The starting design is a helical minibinder of 90 residues that lays its first, fourth and fifth helices against the strands and adjoining loops of its target, a pyridoxamine 5'-phosphate oxidase family protein from Streptomycetaceae.

Target sequence: MSTPRAEHEAALALLAAVPYGRLALTREALPHMAVTRHIVTPDGHLILRTHKGWDIHRSADGAVVAYVADNTASGQPEAWAVQLTGTAYAMTPTRAQRMRFGEQPAAADGVPFEPVYLRIEPGYATSYRVSGLPQ

Starting design: SREELFHFMGPLTPEDRAELEEIRAKAIALLPRIEAYVARPEGRRNPEAQKDARKLSELPRAIEHAEPPVFVAVARGQLRLYRERLEKLE

Co-folded model of the target and the binder:
């Protein structure tokens, strides 16, 4: 049986292997999901980048969210998925953290991309694995 | 199948629905306590508690829309957070 700390560390290691996930949050009592770019820093922080114009960051700041990701688009026969829940906070990344995100999109929905960032304080994490995934 | 890998993105199970009803009942029971706090002078000056009260009041309705199962986890976390924060204030 894995410990909660071990499950958290395993989830972050898997998240570090993919560049995108889906942020789940409640917005005026309705479910909302957004695809976001993320990084996992060397010291174990999960940071998301989203576009300011989508206004996700205001709803997420101080709120409980879930973050999910998977590698099923990789074409690998061994697949995984991760679910992480926690509290999100608006943040300003360091220069080193911004550099880990790499290039940003030029535009979002016809306007220049304007990055805003969230840090997720994880409260719980779990991962799932399968082998021999049918096509 | 992909559905086996993405249980948290699939349909709600009977267990998920039972948990949502538990969360709903606990949220309703918690509402009078948080409403009492935010009505006091200390609470009126606490914008974070005011936001928590609004979010908790919305949680029973949010539960009606809590699918796929990842949103059960969100609801669970919300109830825990609001209860814990209120307990520190009381």
């Amino acid at each position: 049986m894995s410990t909660p700390r071990a499950e958290h560390e395993a989830a972050l290691a898997l998240l570090a292997a993919v560049p995108y996930g889906r942020l789940a949050l409640t917005r005026e009592a309705l479910p909302h999901m957004a695809v976001t770019r993320h990084i996992v820093t060397p010291d174990g922080h999960l940071i998301l980048r989203t576009h300011k114009g989508w206004d996700i960051h205001r709803s997420a700041d101080g709120a409980v969210v879930a973050y999910v990701a998977d590698n099923t688009a990789s074409g690998q026969p061994e697949a995984w998925a991760v679910q992480l829940t926690g509290t999100a906070y608006a943040m300003t990344p360091t220069r080193a953290q911004r550099m880990r995100f790499g290039e940003q999109p030029a535009a979002a929905d016809g306007v220049p991309f304007e990055p805003v960032y969230l840090r997720i304080e994880p409260g719980y994490a779990t991962s799932y694995r399968v082998s021999g995934l049918p096509q | 199948s992909r559905e086996e890998l993405f249980h948290f993105m699939g349909p709600l199970t009977p267990e998920d629905r039972a948990e949502l009803e538990e969360i709903r009942a606990k949220a309703i029971a918690l509402l009078p306590r948080i409403e009492a706090y935010v009505a006091r002078p200390e609470g009126r000056r606490n914008p974070e508690a005011q936001k928590d009260a609004r979010k908790l009041s919305e949680l029973p309705r949010a539960i009606e829309h809590a699918e796929p199962p990842v949103f059960v986890a969100v609801a669970r976390g919300q109830l825990r957070l609001y209860r814990e924060r209120l307990e520190k204030l009381e």

All structures here are predicted, and each outcome comes from comparing computed interfaces, with nothing measured in the laboratory.

On the binder's helix 1, L5 lies against a target patch that includes W80, A81, Y128 and V130, with F6 and F8 alongside. Helix 4 brings R61, A62 and H65 to the target's loop from E28 to P31, while K51 hydrogen-bonds to the backbone of target D61. Helix 5 sets V70, F71, V74, Q78 and L81 on a largely nonpolar surface around the target's A24, M33, V64 and A66. Each round mutates the best design so far, called the template, and mutations always refer to binder residues.

Round 1 makes K51L and R85A, and the modelled interaction gets weaker. Leucine cannot supply the lysine's hydrogen bond to target D61, and alanine gives up the arginine's faint contact with target G62. Removing these long polar side chains may loosen this edge of the site, though helix 1 also rearranges its contacts. The starting design remains the template.

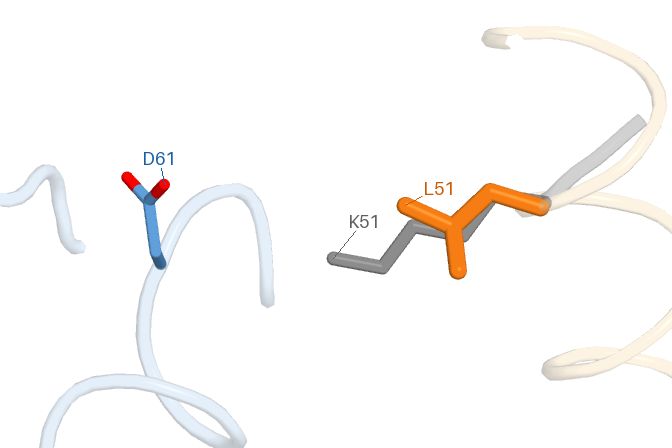
K51L beside target D61, with the old side chain in gray, the new one in orange and the target's residues in blue. Only one of the repeated predictions is pictured each time, with dashes for its possible hydrogen bonds; the discussion ignores those that don't recur across predictions.

Round 2 introduces R2L and F8P, which together are predicted to be helpful. R2 has no lasting partner, whereas the leucine rests against target V130, a natural match between aliphatic side chains. F8 spans the target's V68, A81, Q83 and Y128, and proline keeps only Q83, but the binder's E4 now reaches target Y128 and its V70 reaches target V68. Neighbors may thus make up for the missing ring, although either mutation could account for the gain. Both pass into the template.

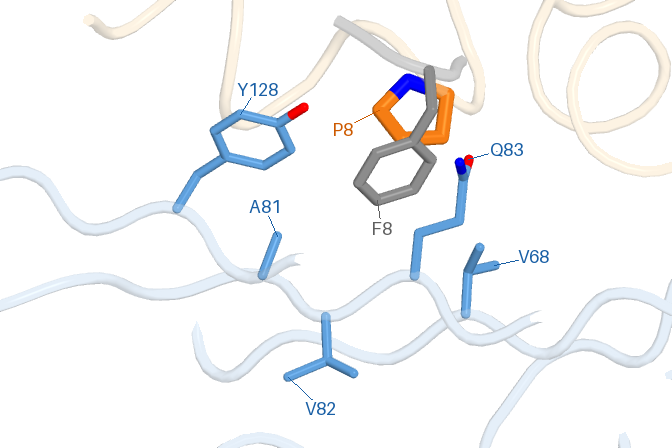
F8P among the target's V68, A81, V82, Q83 and Y128.

With Y82I and L89A in round 3, the modelled interaction gets stronger. Neither helix 5 position holds a contact with the target, before or after. The gains appear on helix 4, where K51 hydrogen-bonds to the target backbone at R58 and D61, and K55 does so at T26. The effect is presumably indirect, perhaps a change in how the binder's helices settle against each other. This variant becomes the template.

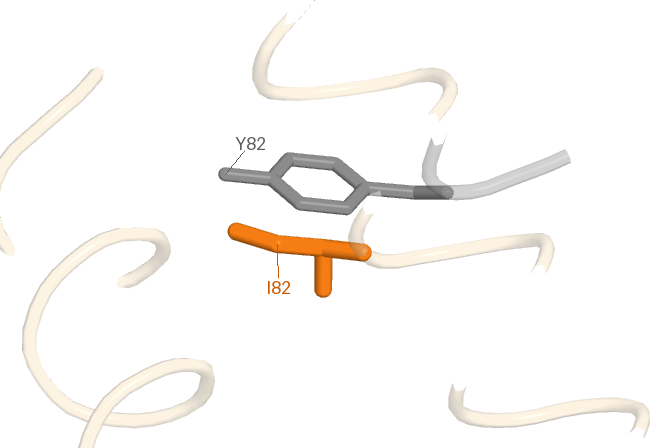
Y82I on the binder, with no target residue near enough to be drawn.

Round 4 pairs D52F with A62G and is predicted to be harmful. D52 only grazes target G62, and phenylalanine finds no stable partner. The binder's A62, however, nestles among the target's T26, A29 and L30 and shares a backbone hydrogen bond with A29. Glycine keeps just a trace of the A29 contact, and hydrogen bonds from binder K51 and K55 are lost too. Alanine's methyl group and its preference for helices may both help seat this segment. The template is unchanged.

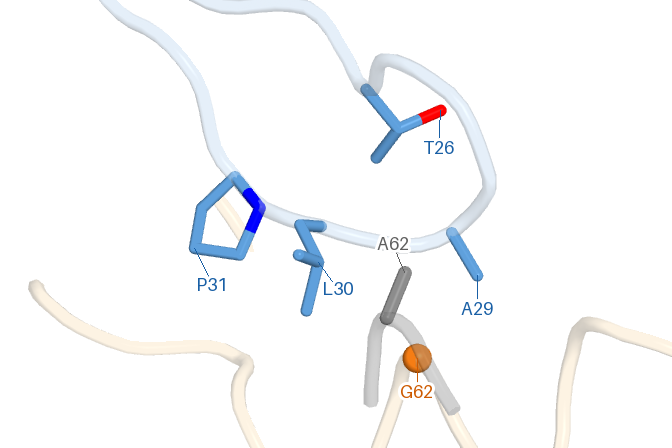
A62G facing the target's T26, A29, L30 and P31.

In round 5, R61E and V74L weaken the modelled interaction and are dropped. Position 61 still touches target A29, but now carries a negative charge near target E28. Leucine at 74 keeps the valine's contacts with the target's A24, L25 and A66 and adds V65, while binder A62 comes away from target T26 and L30. Charge repulsion or extra bulk could be responsible, and an added contact evidently need not improve the overall fit.

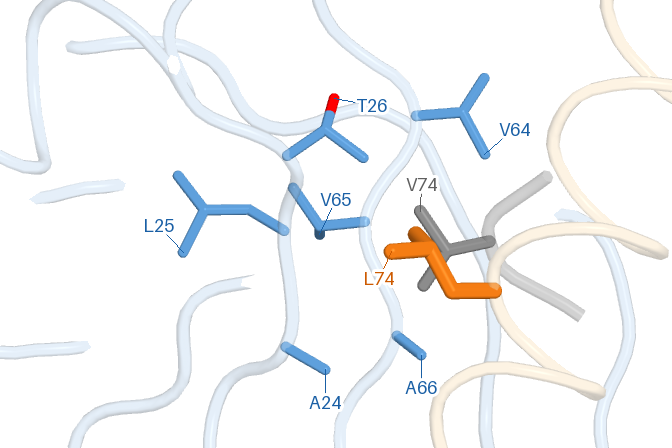
V74L with target residues A24 to T26 and V64 to A66.

Round 6 tries E58W and R61S, a combination predicted to be very harmful. In the template, E58 lies against the target's E28 and A29 and hydrogen-bonds to the A29 backbone, while R61 leans on the same alanine. The variant cannot be placed reliably on the target, so it has no new contacts to interpret. A bulky indole and a short serine may simply fit this loop poorly, and neither is kept.

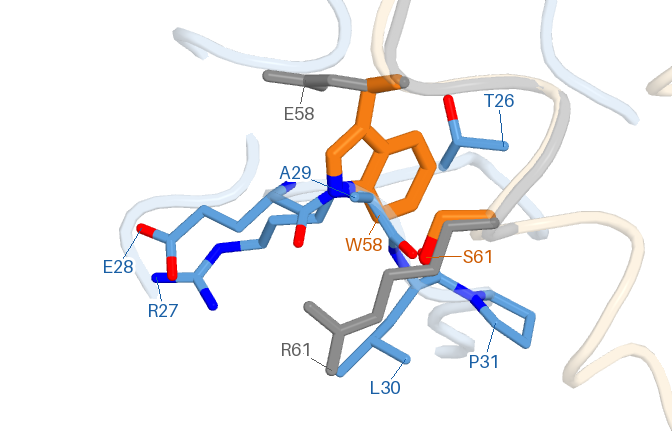
E58W and R61S near target residues T26 to P31, with the variant laid onto the template's pose.

Round 7 combines A62G with H65R, and the modelled interaction gets much weaker. Glycine again retains only a glancing contact with target A29, and binder K55 again loses its hydrogen bonds to target T26. Arginine at 65 touches the target's L30 and P31, as histidine does. The drop is larger than in round 4, which hints that a compact ring suits this nonpolar pair better than a flexible charged chain, though the contacts do not show it. The template stands.

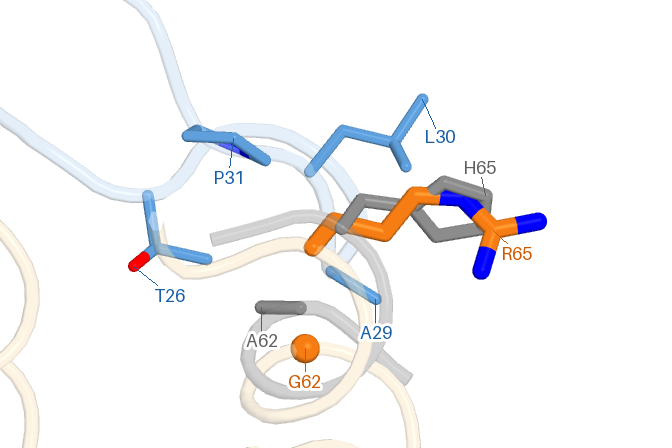
A62G and H65R alongside the target's T26, A29, L30 and P31.

The mutations in round 8, E58V and R61I, are predicted to be strongly harmful. Valine still touches the target's E28 and A29, and isoleucine still touches A29, but the hydrogen bond from position 58 is gone. Farther away, binder L5 slips off target A79 and W80. Both new residues are beta-branched, a shape that helices tend to disfavor, which may compound the missing bond. Neither enters the template.

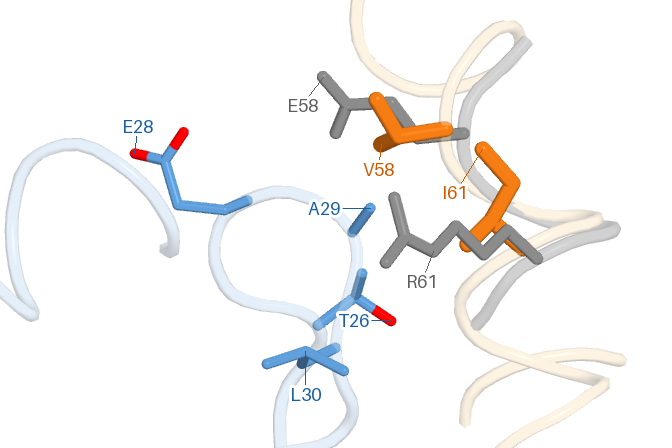
E58V and R61I next to the target's T26, E28, A29 and L30.

Round 9 brings A62G together with Q78S, giving a weaker modelled interaction and no change of template. Q78 rests on target V64, which the shorter serine scarcely reaches. Glycine once more surrenders most of the alanine's contacts, and the bonds between binder K55 and target T26 disappear. A62G is never tested alone, but similar losses with different partners make it a likely cause.

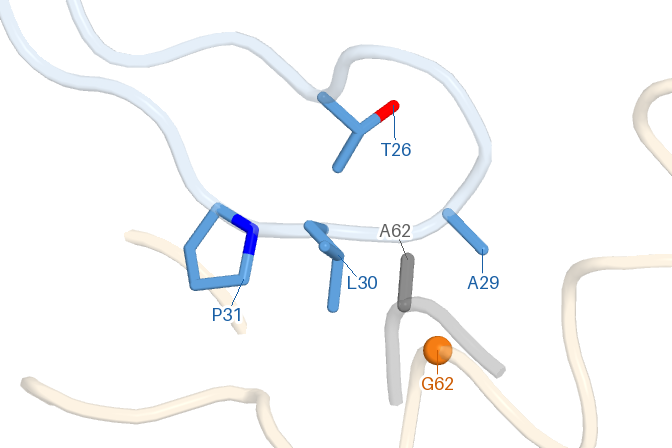
The A62G site with the target's T26, A29, L30 and P31.

Round 10 makes E4Y and V70K, which are predicted to do severe harm. The template's E4 touches target Y128, and its V70 sits against target A24 and Q83. No dependable bound arrangement emerges for the variant, which is set aside. Burying a charged lysine on a mostly nonpolar surface is a plausible cause, although the tyrosine cannot be ruled out.

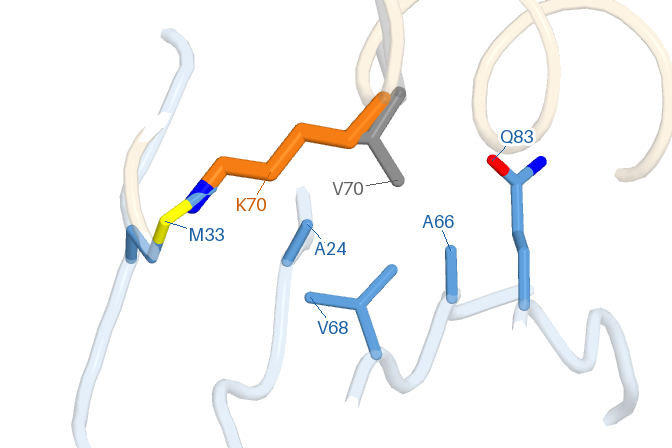
V70K near the target's A24, M33, A66, V68 and Q83, with the variant laid onto the template's pose.

In round 11, L5F and F6L are predicted to be harmless, with no clear benefit. Phenylalanine at 5 keeps the leucine's contacts with the target's A79, W80, A81, Y128 and V130. It also picks up target T72, which position 6 releases on becoming leucine. The patch seems roomy enough for the ring to move along by a residue and cover much the same surface. The template keeps L5 and F6.

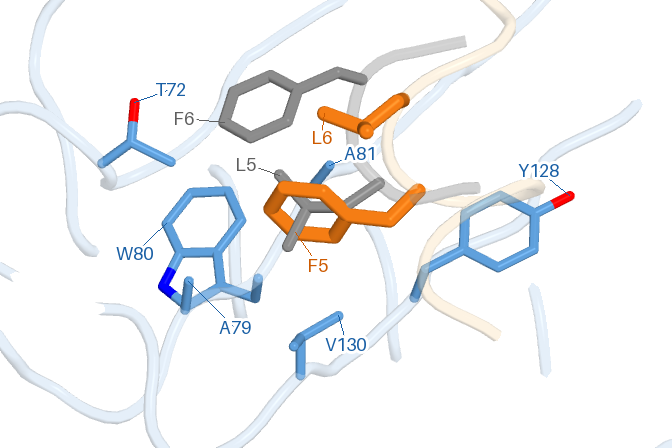
L5F and F6L against the target's T72, A79, W80, A81, Y128 and V130.

Round 12 substitutes E4D and E58Q, and the modelled interaction weakens. Aspartate preserves the contact with target Y128. Glutamine still touches target A29 but loses both the hydrogen bond to its backbone and the contact with target E28, while binder K55 loses a bond to target T26. These changes point toward position 58, suggesting that even a side chain of similar shape may not replace the glutamate. Both mutations are discarded.

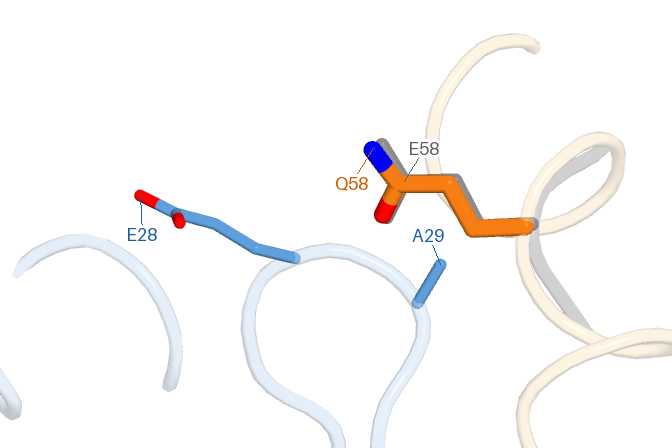
E58Q beside the target's E28 and A29.

K51Y and V74L, in round 13, leave the modelled interaction far weaker. Tyrosine exchanges the lysine's hydrogen bonds to the target's R58 and D61 for contact with A63. Leucine at 74 keeps target L25 but moves from A24 and A66 to V64 and V65, and binder A62 loses target T26 and A29. Both variants carrying V74L disturb A62, so the larger side chain may push the binder out of register. The template stays as it is.

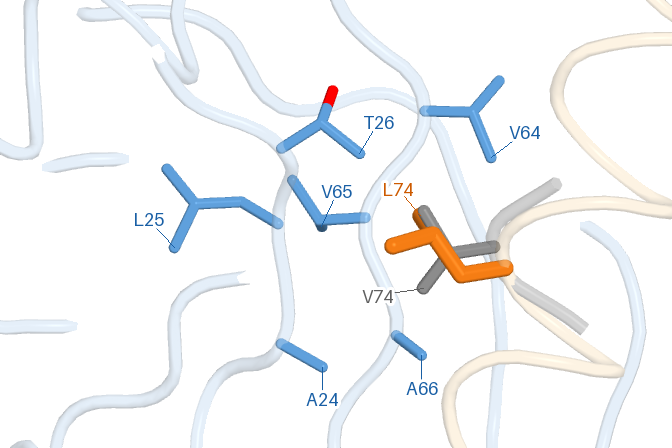
V74L among the target's A24, L25, T26, V64, V65 and A66.

Round 14 tests S1G and A89L, and the modelled interaction is essentially unchanged. S1 only brushes the target's R129 and V130, glycine has no persistent contact, and position 89 remains off the interface. Helix 1 shifts some of its contact from L5 to F6. Since restoring L89 has no evident cost, Y82I may be the more important mutation from round 3, though S1G clouds that comparison. The template retains S1 and A89.

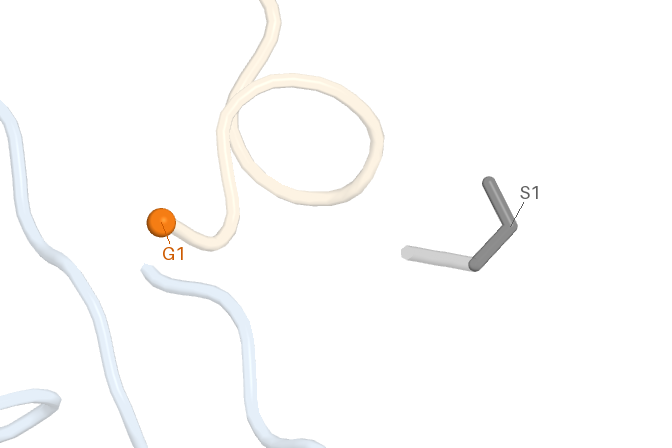
S1G with the old binder laid onto the new pose and no target residue close enough to be drawn.

For round 15, L5I and A73L are predicted to be harmless. Isoleucine keeps only target V130 from the broad patch under L5, while leucine at 73 settles on the target's Q83 and T85, which alanine hardly reaches. A loss on helix 1 may be offset by a gain on helix 5, or neither may matter much. With no net advantage, the pair is not adopted.

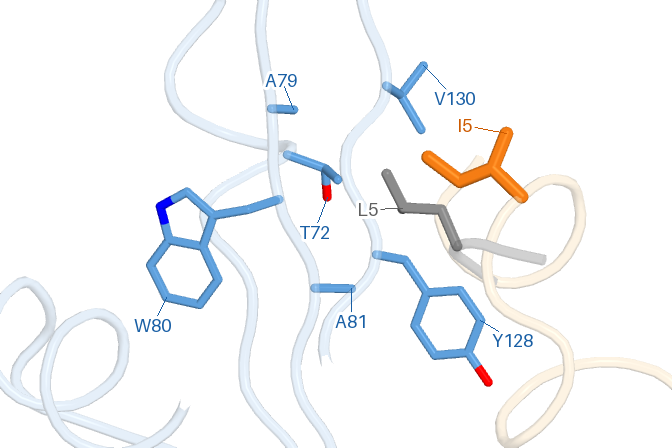
L5I with the target's T72, A79, W80, A81, Y128 and V130.

Round 16 introduces K55L and E58K, and the modelled interaction gets weaker. K55 hydrogen-bonds to target T26 and the backbone of target S59, whereas leucine merely touches target A63. Lysine at 58 forms a salt bridge with target E28 but gives up the glutamate's hold on A29, and binder A62 loses its backbone bond there as well. The new charge pair apparently cannot repay the lost hydrogen bonds, and the template is retained.

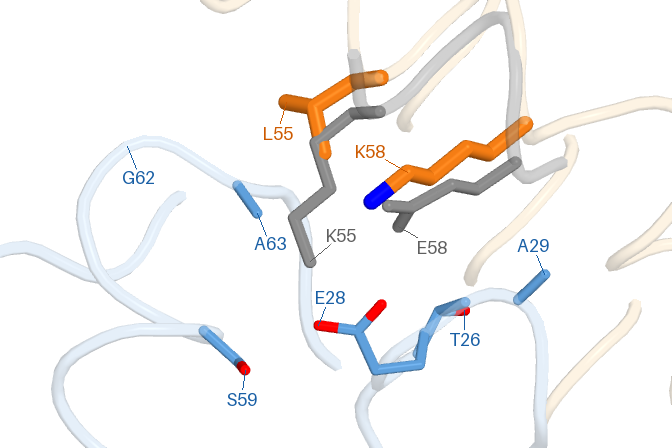
K55L and E58K near the target's T26, E28, A29, S59, G62 and A63.

In round 17, A62L and L81Q are predicted to be harmful. Leucine at 62 contacts the target's L30 and P31, abandoning T26 and A29, and binder K51 loses its hydrogen bonds. Glutamine at 81 stays on target V64 and replaces the leucine's packing against target T87 with a hydrogen bond. Taken with the glycine variants, this suggests an alanine-sized space at 62, although L81Q may share the blame. Neither mutation is carried forward.

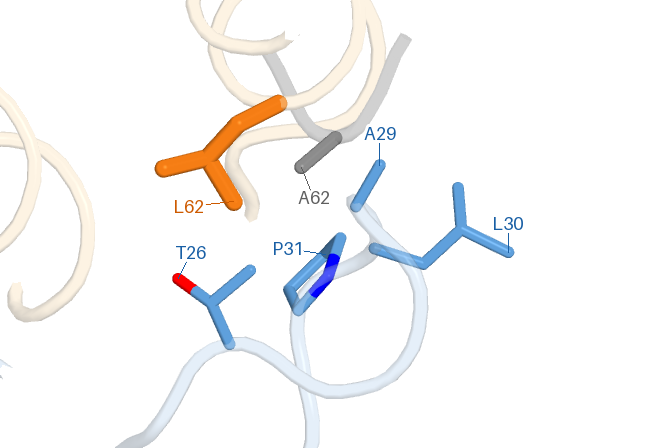
A62L facing the target's T26, A29, L30 and P31.

The best design overall is the template from round 3, carrying R2L, F8P, Y82I and L89A. Its modelled interaction is much stronger than that of the starting design, and its interface is predicted with confidence.

Final design: SLEELFHPMGPLTPEDRAELEEIRAKAIALLPRIEAYVARPEGRRNPEAQKDARKLSELPRAIEHAEPPVFVAVARGQLRLIRERLEKAE

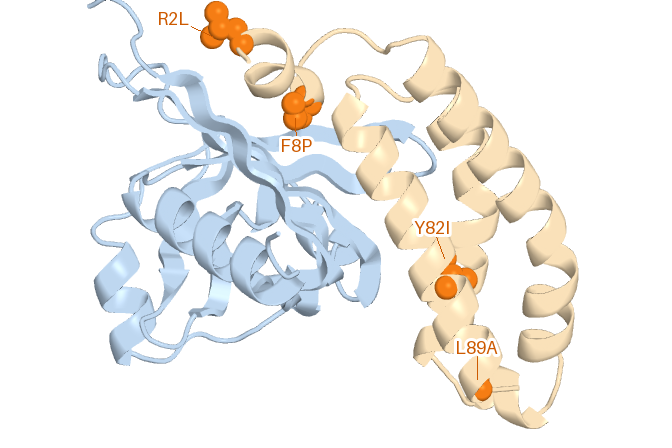
The whole final complex, with the target in pale blue, the binder in pale orange and the side chains that differ from the start as orange spheres.

Against this target, the predictions favor a binder that combines a close polar fit along helix 4 with nonpolar packing along helix 5. On helix 4, that means lysines at 51 and 55 to donate hydrogen bonds to the target backbone, glutamate at 58 and alanine at 62 against target A29, and R61 and H65 along the same loop. On helix 5, it means valines at 70 and 74, with Q78 and L81 over target V64. The binder's F71 and M9 add hydrophobic contact around target M33, though neither is tested by mutation. Helix 1 appears more forgiving, accepting several hydrophobic arrangements near the target's A81, Y128 and V130. The pairing of L2 with P8 is favored there, as is I82 with A89 away from the interface.

Because the mutations come in pairs, advice on any single position is an inference. With that limit, the predictions argue against glycine or leucine at 62, a charge at 70, extra bulk at 74, and replacements at 51, 55 or 58 that sacrifice hydrogen bonds to the target backbone, even when they offer new packing or a salt bridge in return.